The target was the ribonuclease E inhibitor RraB from Paracoccaceae, a protein that binds the RNA-cutting enzyme ribonuclease E and restrains it; the sequence used may be one domain of a longer protein. The binder was a nanobody, a single antibody domain of 115 residues that reaches its target mainly through three loops, CDR1, CDR2 and CDR3. Residues in both chains are numbered sequentially from the first one shown.

Target sequence: MSDHAELKRENAKILRKLAKELDLSQPREIEFAAAFPTREQAQQAADYLNARAQSRALRATVIAAGDDFDCVLRVHMVPDLYDITDIESVLAEATDRFDGFETAWDFPG

Starting nanobody: QVQLQESGGGLVQAGGSLRLSCAVSGISFSLADLYWYRQAPGKQRELVAIINIYGDTDYADSAKGRFTISRDNTKNTVYLQMDNLKPEDTAVYYCNAGKFFDEYWGQGTQVTVSS

A model of the two together, with the target as the first chain:
Amino acid sequence: MSDHAELKRENAKILRKLAKELDLSQPREIEFAAAFPTREQAQQAADYLNARAQSRALRATVIAAGDDFDCVLRVHMVPDLYDITDIESVLAEATDRFDGFETAWDFPG
Amino acid sequence: QVQLQESGGGLVQAGGSLRLSCAVSGISFSLADLYWYRQAPGKQRELVAIINIYGDTDYADSAKGRFTISRDNTKNTVYLQMDNLKPEDTAVYYCNAGKFFDEYWGQGTQVTVSS
Repeated sequence: MSDHAELKRENAKILRKLAKELDLSQPREIEFAAAFPTREQAQQAADYLNARAQSRALRATVIAAGDDFDCVLRVHMVPDLYDITDIESVLAEATDRFDGFETAWDFPG
Repeated sequence: QVQLQESGGGLVQAGGSLRLSCAVSGISFSLADLYWYRQAPGKQRELVAIINIYGDTDYADSAKGRFTISRDNTKNTVYLQMDNLKPEDTAVYYCNAGKFFDEYWGQGTQVTVSS
């Protein structure tokens, strides 16, 4: 189960830990990713997300990740709890819809 | 609480000009694509103009050459400059903001163009 409230609680804990090491008031690149067994499934998820996107701030792409394929969203923003949780929630929905796994976000680099 | 508040509508003679404004609060304006829509009585709401987060613009055919969309990220405001207005431009004009997977609508401002 990955409802919005549970994701928000988990993300709040993560951001509190990161704030001990990083200045979270600064914009930074955030990567959201979900894994799929096939390129077709990952591309279906990316297409779904891109059709739903309401701004050019989000564009989903597909990359190969070992034997799997990742649907990836990268966005440059101040790491806001609500924004991160909203994006992750929609990615999780796409993951469920197209039989993916391992939805997560991180600071790349 | 996200709010979009349009202003600048009114009554104008054909050939005249109006400038609409939409003040946006409660979201990170710089991460939002901004849109103007309009709806004339008895018609479907139609897209008029778009300005994305990079400042790129696009227009409906009916607006090209007469309307200009712009944004001021320091004032969290999007504008629609409407020139050479025609009676068929009479409509309620709505501001819309798209951020990530969410969209937000203003209440609209009436524009009436008399012949």

The site considered here combines helices, strands and loops of the target. Its greasy part includes L49, L58, L73, V75, M77, I87 and V90. Around this lie the acids D80, D83 and D86, the basic R52 and R56, and a polar loop containing Q54 and S55. All structures and binding outcomes below were computed, not measured. The starting nanobody could not be placed on the target with confidence, so its contacts are unknown.

The first mutant carried G98A, in CDR3. It ranked lower than the starting nanobody, a plain predicted loss. Neither glycine nor alanine had a trustworthy placement, so the contacts offer no explanation. The starting nanobody remained the working design.

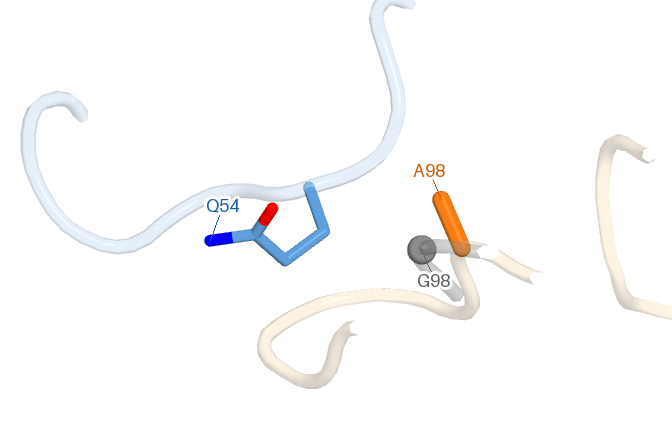
G98A in CDR3, with the old side chain in gray, the new one in orange and the target's Q54 in blue. Here and below, any dashes link polar atoms that lie close in one sampled model; only those that persist from model to model count as bonds in the text.

S28D, in CDR1, was predicted to be helpful, by a plain margin. The new aspartate nevertheless made no steady contact with the target, and the serine before it had no reliable position. The contacts therefore do not explain the gain. D28 was carried forward.

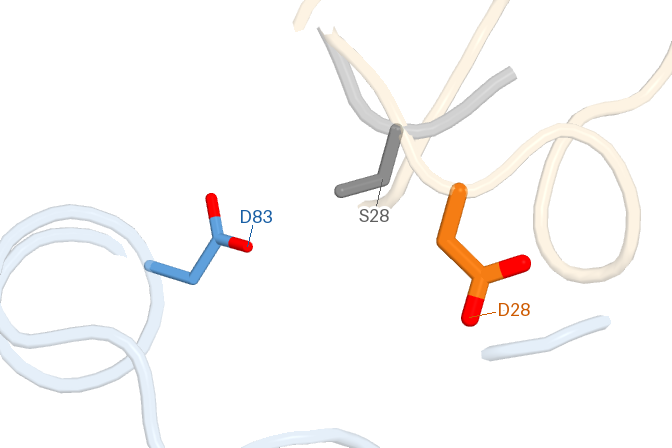
S28D in CDR1, shown with the target's D83.

G98A was then repeated beside D28. This time the predicted loss was large. G98 had only grazed the target's Q54 and S55, whereas the alanine mutant could not be placed reliably. The added methyl group may have crowded a tight approach, though an uncertain pose cannot establish that. Glycine stayed.

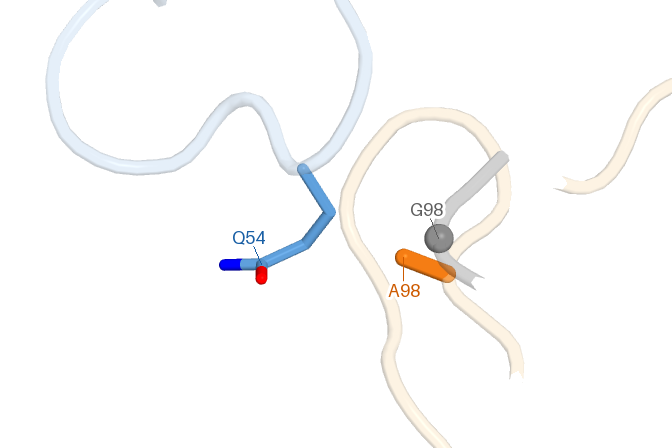
G98A in the design carrying D28, shown with the target's Q54.

The next mutant combined L31N in CDR1 with K99A and D102R in CDR3. Predicted affinity increased greatly. L31 had used its backbone to hydrogen-bond to the target's S55; N31 kept that bond, lay against A57 and added a side-chain hydrogen bond to the backbone of H76. K99 gave up a salt bridge with D83, leaving A99 with a faint touch on Q54. At position 102, an aspartate uncomfortably close to the target's D86 became an arginine paired with it. Replacing repulsion with attraction probably helped, but the three swaps were not separated. All three entered the working design.

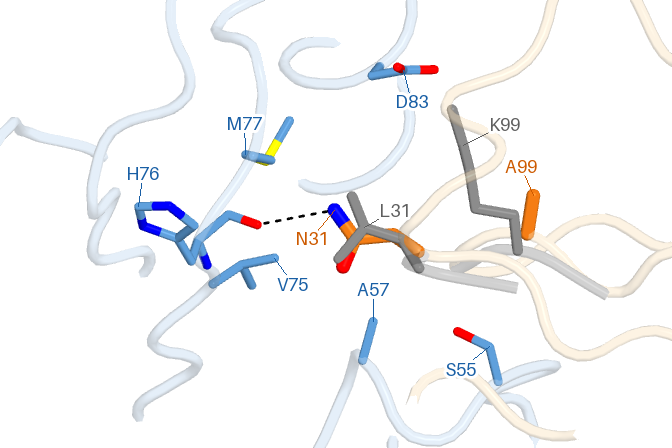
L31N and K99A, shown with the target's S55, A57, V75, H76, M77 and D83.

Y54S in CDR2 was combined with R102E and Y104W in CDR3. This mutant was predicted to be strongly harmful. The tyrosine had rested on the target's R56, while the serine hydrogen-bonded to H76. E102 lost the salt bridge with D86 and made only slight contact with Q54; residue 104 had no steady contact in either form. Putting a negative charge near the acidic D86 is a plausible cause, but the whole pose shifted and the swaps were made together. None was kept.

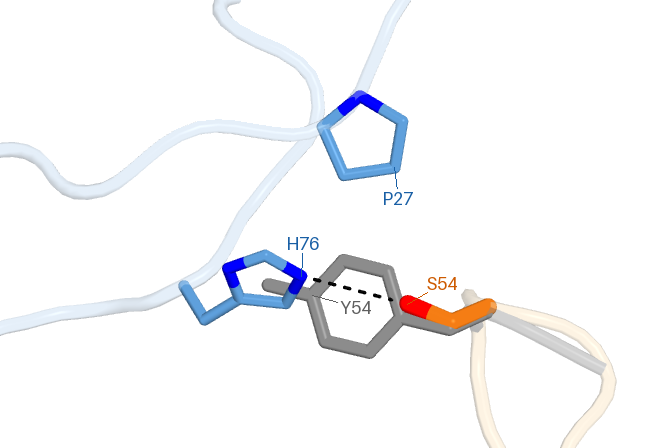
Y54S, with the old binder laid onto the new pose, shown with the target's P27 and H76.

G98A was tried again, now with N31, A99 and R102 in place. It was again predicted to be harmful, by a wide margin. The glycine's light contact with the target's Q54 and S55 gave way to an alanine without a dependable placement. Crowding by the methyl group remained possible but unproven, and G98 was retained.

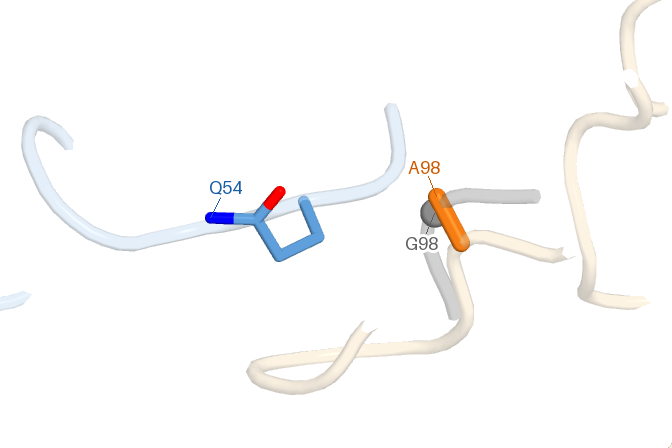
G98A in the design carrying N31, A99 and R102, shown with the target's Q54.

D28S, Y54R and G98Q changed one residue in each CDR. Together they ranked lower, a plain predicted loss. S28 removed a negative charge from beside the target's D83 but offered only slight contact with D80 and D83. R54 moved from R56 to H76, and Q98 rested against Q54. N31 exchanged its contacts with S55, A57 and H76 for contacts with M77 and V78. The new contacts did not explain the loss, nor could it be assigned to one swap. The working design was unchanged.

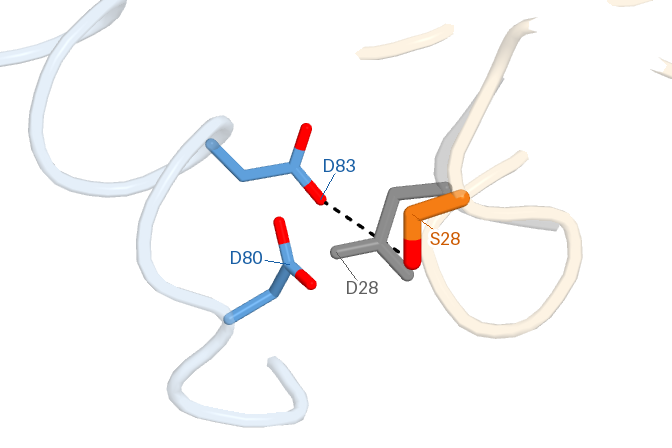
D28S, with the old binder laid onto the new pose, shown with the target's D80 and D83.

D28K, made alone, brought a plain predicted gain. The aspartate had sat close to the target's D83, like charge facing like charge. The lysine instead lay along V78 and D80. N31 again moved from S55, A57 and H76 to M77 and V78, with a side-chain hydrogen bond to V78's backbone. A positive charge probably suits this acidic edge better than a negative one. K28 joined the working design.

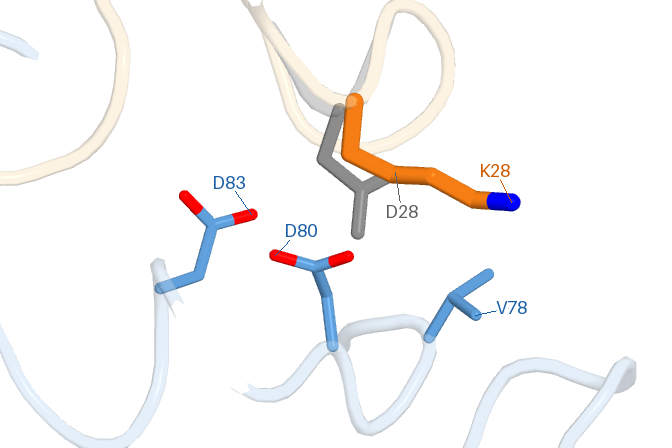
D28K, with the old binder laid onto the new pose, shown with the target's V78, D80 and D83.

R102K, in CDR3, made almost no predicted difference. In this pose the arginine only brushed the target's Q54 and D86, while the lysine formed a salt bridge with D86. That apparent improvement did not raise the ranking. Both side chains are positively charged, which may be why they proved interchangeable here. R102 was kept.

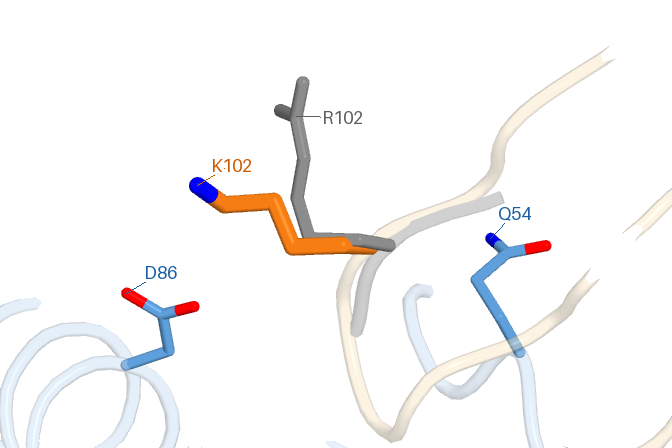
R102K, shown with the target's Q54 and D86.

D33N, in CDR1, was predicted to be harmful, by a plain margin. D33 had rested on the target's S55 and used its side chain to hydrogen-bond to the backbone of R56. N33 kept only a slight touch on S55. Contacts from I50, I53 and the backbone of G98 disappeared as well. Loss of the aspartate's charge may have weakened its hold on this loop. D33 remained.

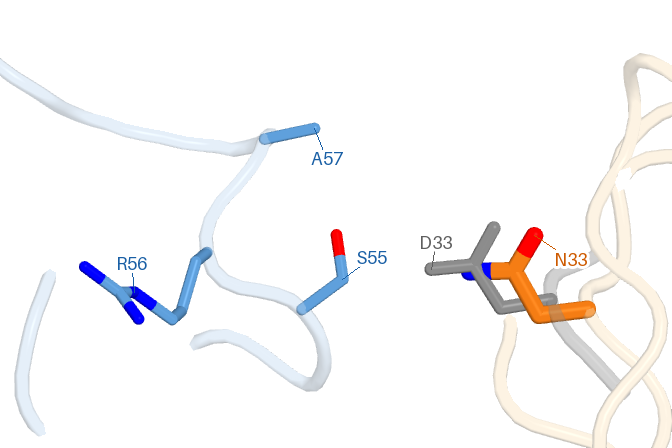
D33N, shown with the target's S55, R56 and A57.

F100L, F101M and E103G altered three CDR3 residues together, and the mutant ranked lower, again a plain loss. L100 kept its backbone bonds to the target's Q54 and S55 but no longer touched V75. M101 lost L49, A53 and L73, while G103 lost most of the contact E103 had made with Q54. Less complete filling of the greasy surface is a reasonable explanation, although the shares of the three swaps are unknown. The working design kept both phenylalanines and E103.

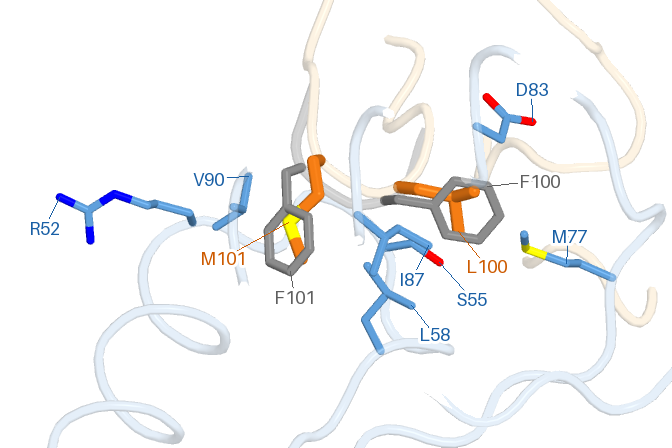
F100L and F101M, shown with the target's R52, S55, L58, M77, D83, I87 and V90.

F101L tested one of those positions alone. Its predicted loss was large. F101 had reached L49, R52, A53, L58, L73, I87 and V90 on the target; L101 no longer touched L49 or L58. D33 also lost its contacts with S55 and R56. Leucine is greasy but smaller and not aromatic, so it probably filled the patch poorly. F101 stayed.

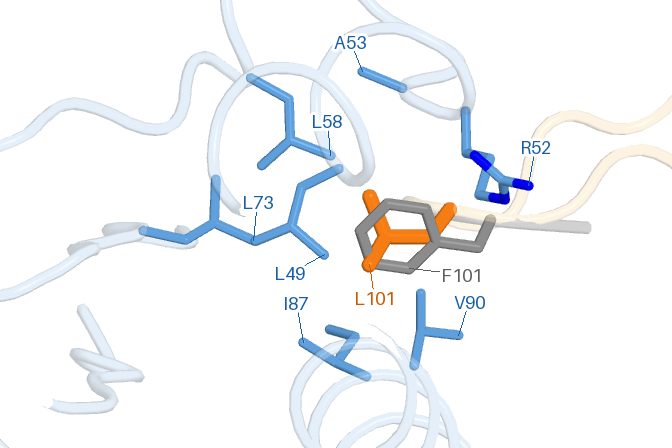
F101L, shown with the target's L49, R52, A53, L58, L73, I87 and V90.

I50G, in CDR2, was predicted to be harmless, with essentially no change in ranking. The isoleucine had lain against the target's R56, and the glycine made no steady contact. A greasy side chain beside a charged one may have contributed little. With nothing gained, I50 was retained.

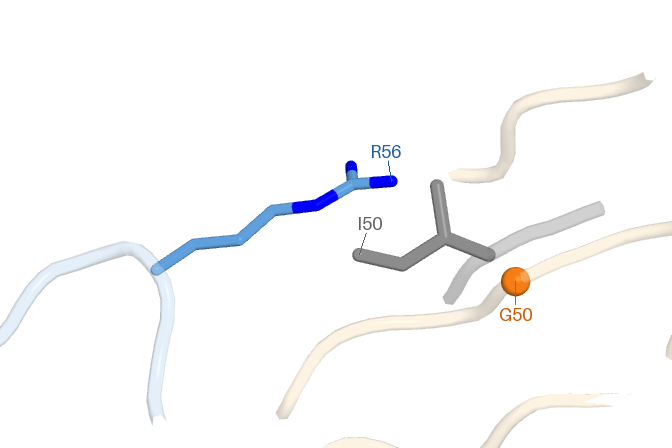
I50G, shown with the target's R56.

N31F, in CDR1, caused a large predicted loss. N31 had rested on the target's M77 and V78 while its side chain hydrogen-bonded to D83 and to the backbone of V78. The phenylalanine mutant had no reliable placement. Phenylalanine is bulkier and its side chain cannot form those hydrogen bonds, which may explain the result. N31 was kept.

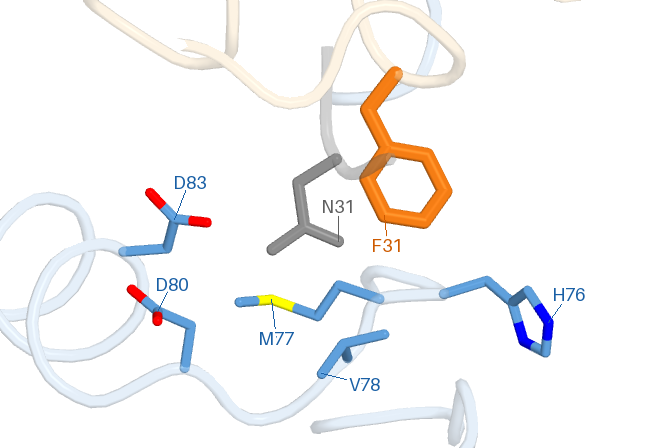
N31F, shown with the target's H76, M77, V78, D80 and D83.

G98A returned once more, this time in the design carrying K28. Here it was predicted to be helpful, by a plain margin. A98 kept the backbone hydrogen bond to the target's S55 and also rested on Q54, although D33 lost its contact with S55. The extra methyl contact may have helped once the loop was well placed. The same swap had failed in every earlier design, so its value depended on its surroundings. A98 was carried forward.

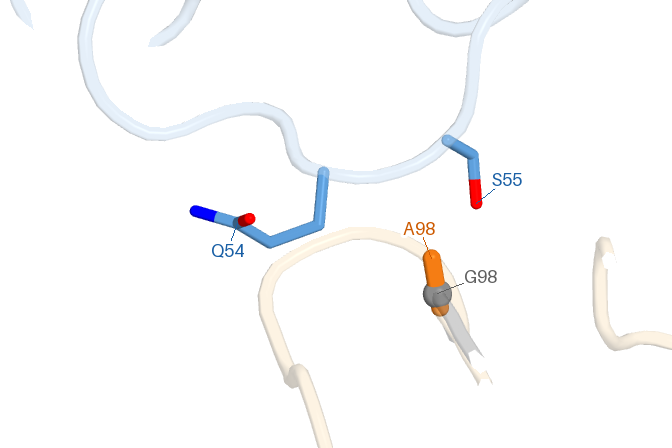
G98A in the design carrying K28, shown with the target's Q54 and S55.

K28I, in CDR1, ranked lower, a plain predicted loss. Isoleucine still lay against the target's V78 and D80, and new contacts even appeared elsewhere, including a salt bridge between the binder's D58 and the target's R56. What vanished was the lysine's positive charge, probably useful beside D80 and D83. K28 stayed.

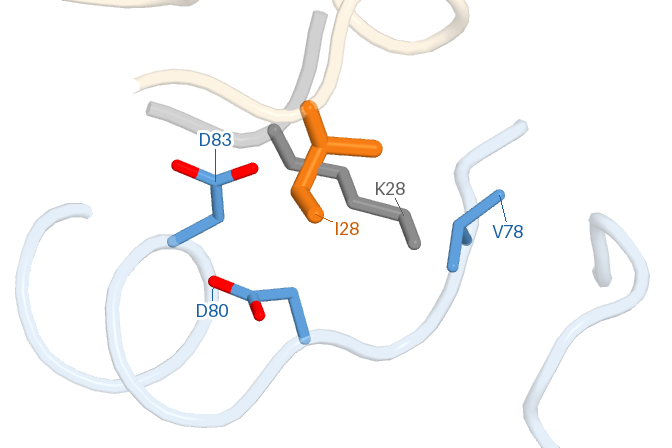
K28I, shown with the target's V78, D80 and D83.

F100Q, R102E and E103Q, all in CDR3, were predicted to be strongly harmful together. Q100 preserved backbone bonds to the target's Q54 and S55 but lost V75, M77 and D83. E102 gave up the salt bridge with D86, and Q103 touched Q54 only lightly. A polar side chain on a greasy surface and a negative charge near an acid are both likely faults, but their effects cannot be separated. All three swaps were dropped.

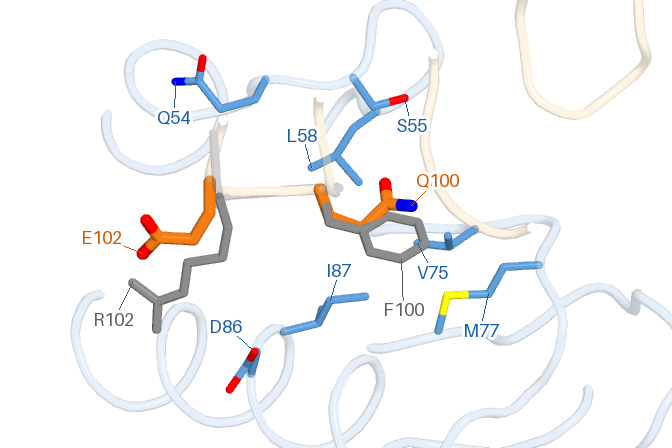
F100Q and R102E, shown with the target's Q54, S55, L58, V75, M77, D86 and I87.

F101W, also in CDR3, brought another large predicted loss. The tryptophan kept most of the phenylalanine's contacts but exchanged L73 for D86. Contact between I50 and R56 was lost, as was F100's backbone hydrogen bond to S55. Tryptophan may simply be too large here. F101 remained in the working design.

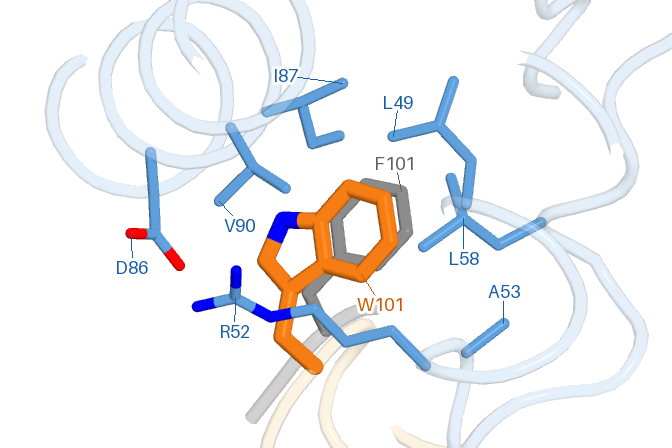
F101W, shown with the target's L49, R52, A53, L58, D86, I87 and V90.

A99L, in CDR3, left the predicted ranking about the same. A99 had only brushed the target's S55, whereas the leucine lay against D83. A greasy side chain gains little from an acidic partner, which may be why the added contact did not help. A99 was retained.

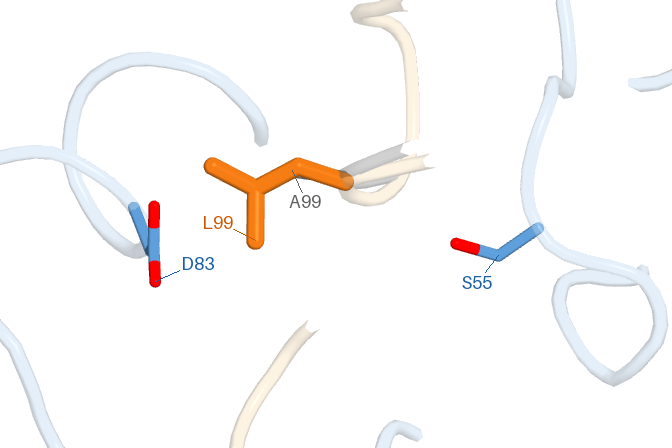
A99L, shown with the target's S55 and D83.

The best design overall therefore carried S28K, L31N, G98A, K99A and D102R relative to the start. It ranked far higher than the starting nanobody, and its predicted interface was confident.

Final nanobody: QVQLQESGGGLVQAGGSLRLSCAVSGIKFSNADLYWYRQAPGKQRELVAIINIYGDTDYADSAKGRFTISRDNTKNTVYLQMDNLKPEDTAVYYCNAAAFFREYWGQGTQVTVSS

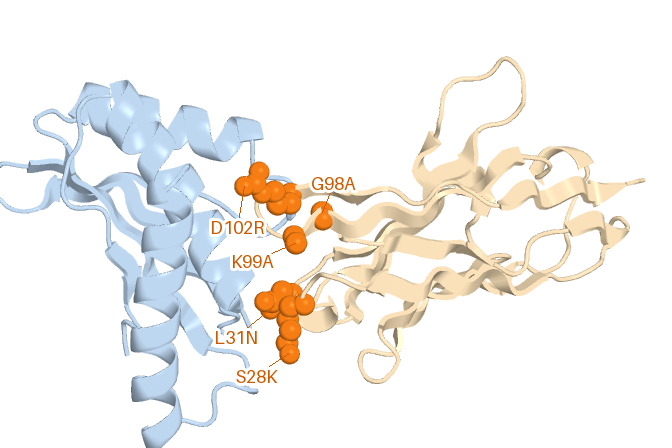
The whole final complex, with the target in pale blue, the binder in pale orange and the side chains that differ from the start as orange spheres.

For this target, the predictions favor a CDR3 that covers the greasy patch. Position 101 is the clearest case: phenylalanine outranked both leucine and tryptophan when each was tested alone. F100 seems to serve the neighboring surface around V75, M77 and I87, but its replacements were tested only in combinations. At 102, arginine and lysine were equivalent, consistent with a need for positive charge near D86; glutamate appeared only in losing combinations, so its harm is likely but not isolated.

In CDR1, the predictions favor lysine at 28, near D80 and D83, over aspartate or isoleucine. The early gain from S28D came without steady contact and does not argue for an acid there. Asparagine suits 31, where phenylalanine failed, and aspartate suits 33 better than asparagine. Position 98 should stay small, but alanine helped only after K28 was present, so it is worth retesting as the surroundings change. Positions 50 and 99 tolerated the single swaps tried, and the roles of 54 and 103 remain unresolved. The main things to avoid are a misfit at 101, bulk at 31 and, more tentatively, negative charge facing the target's acids.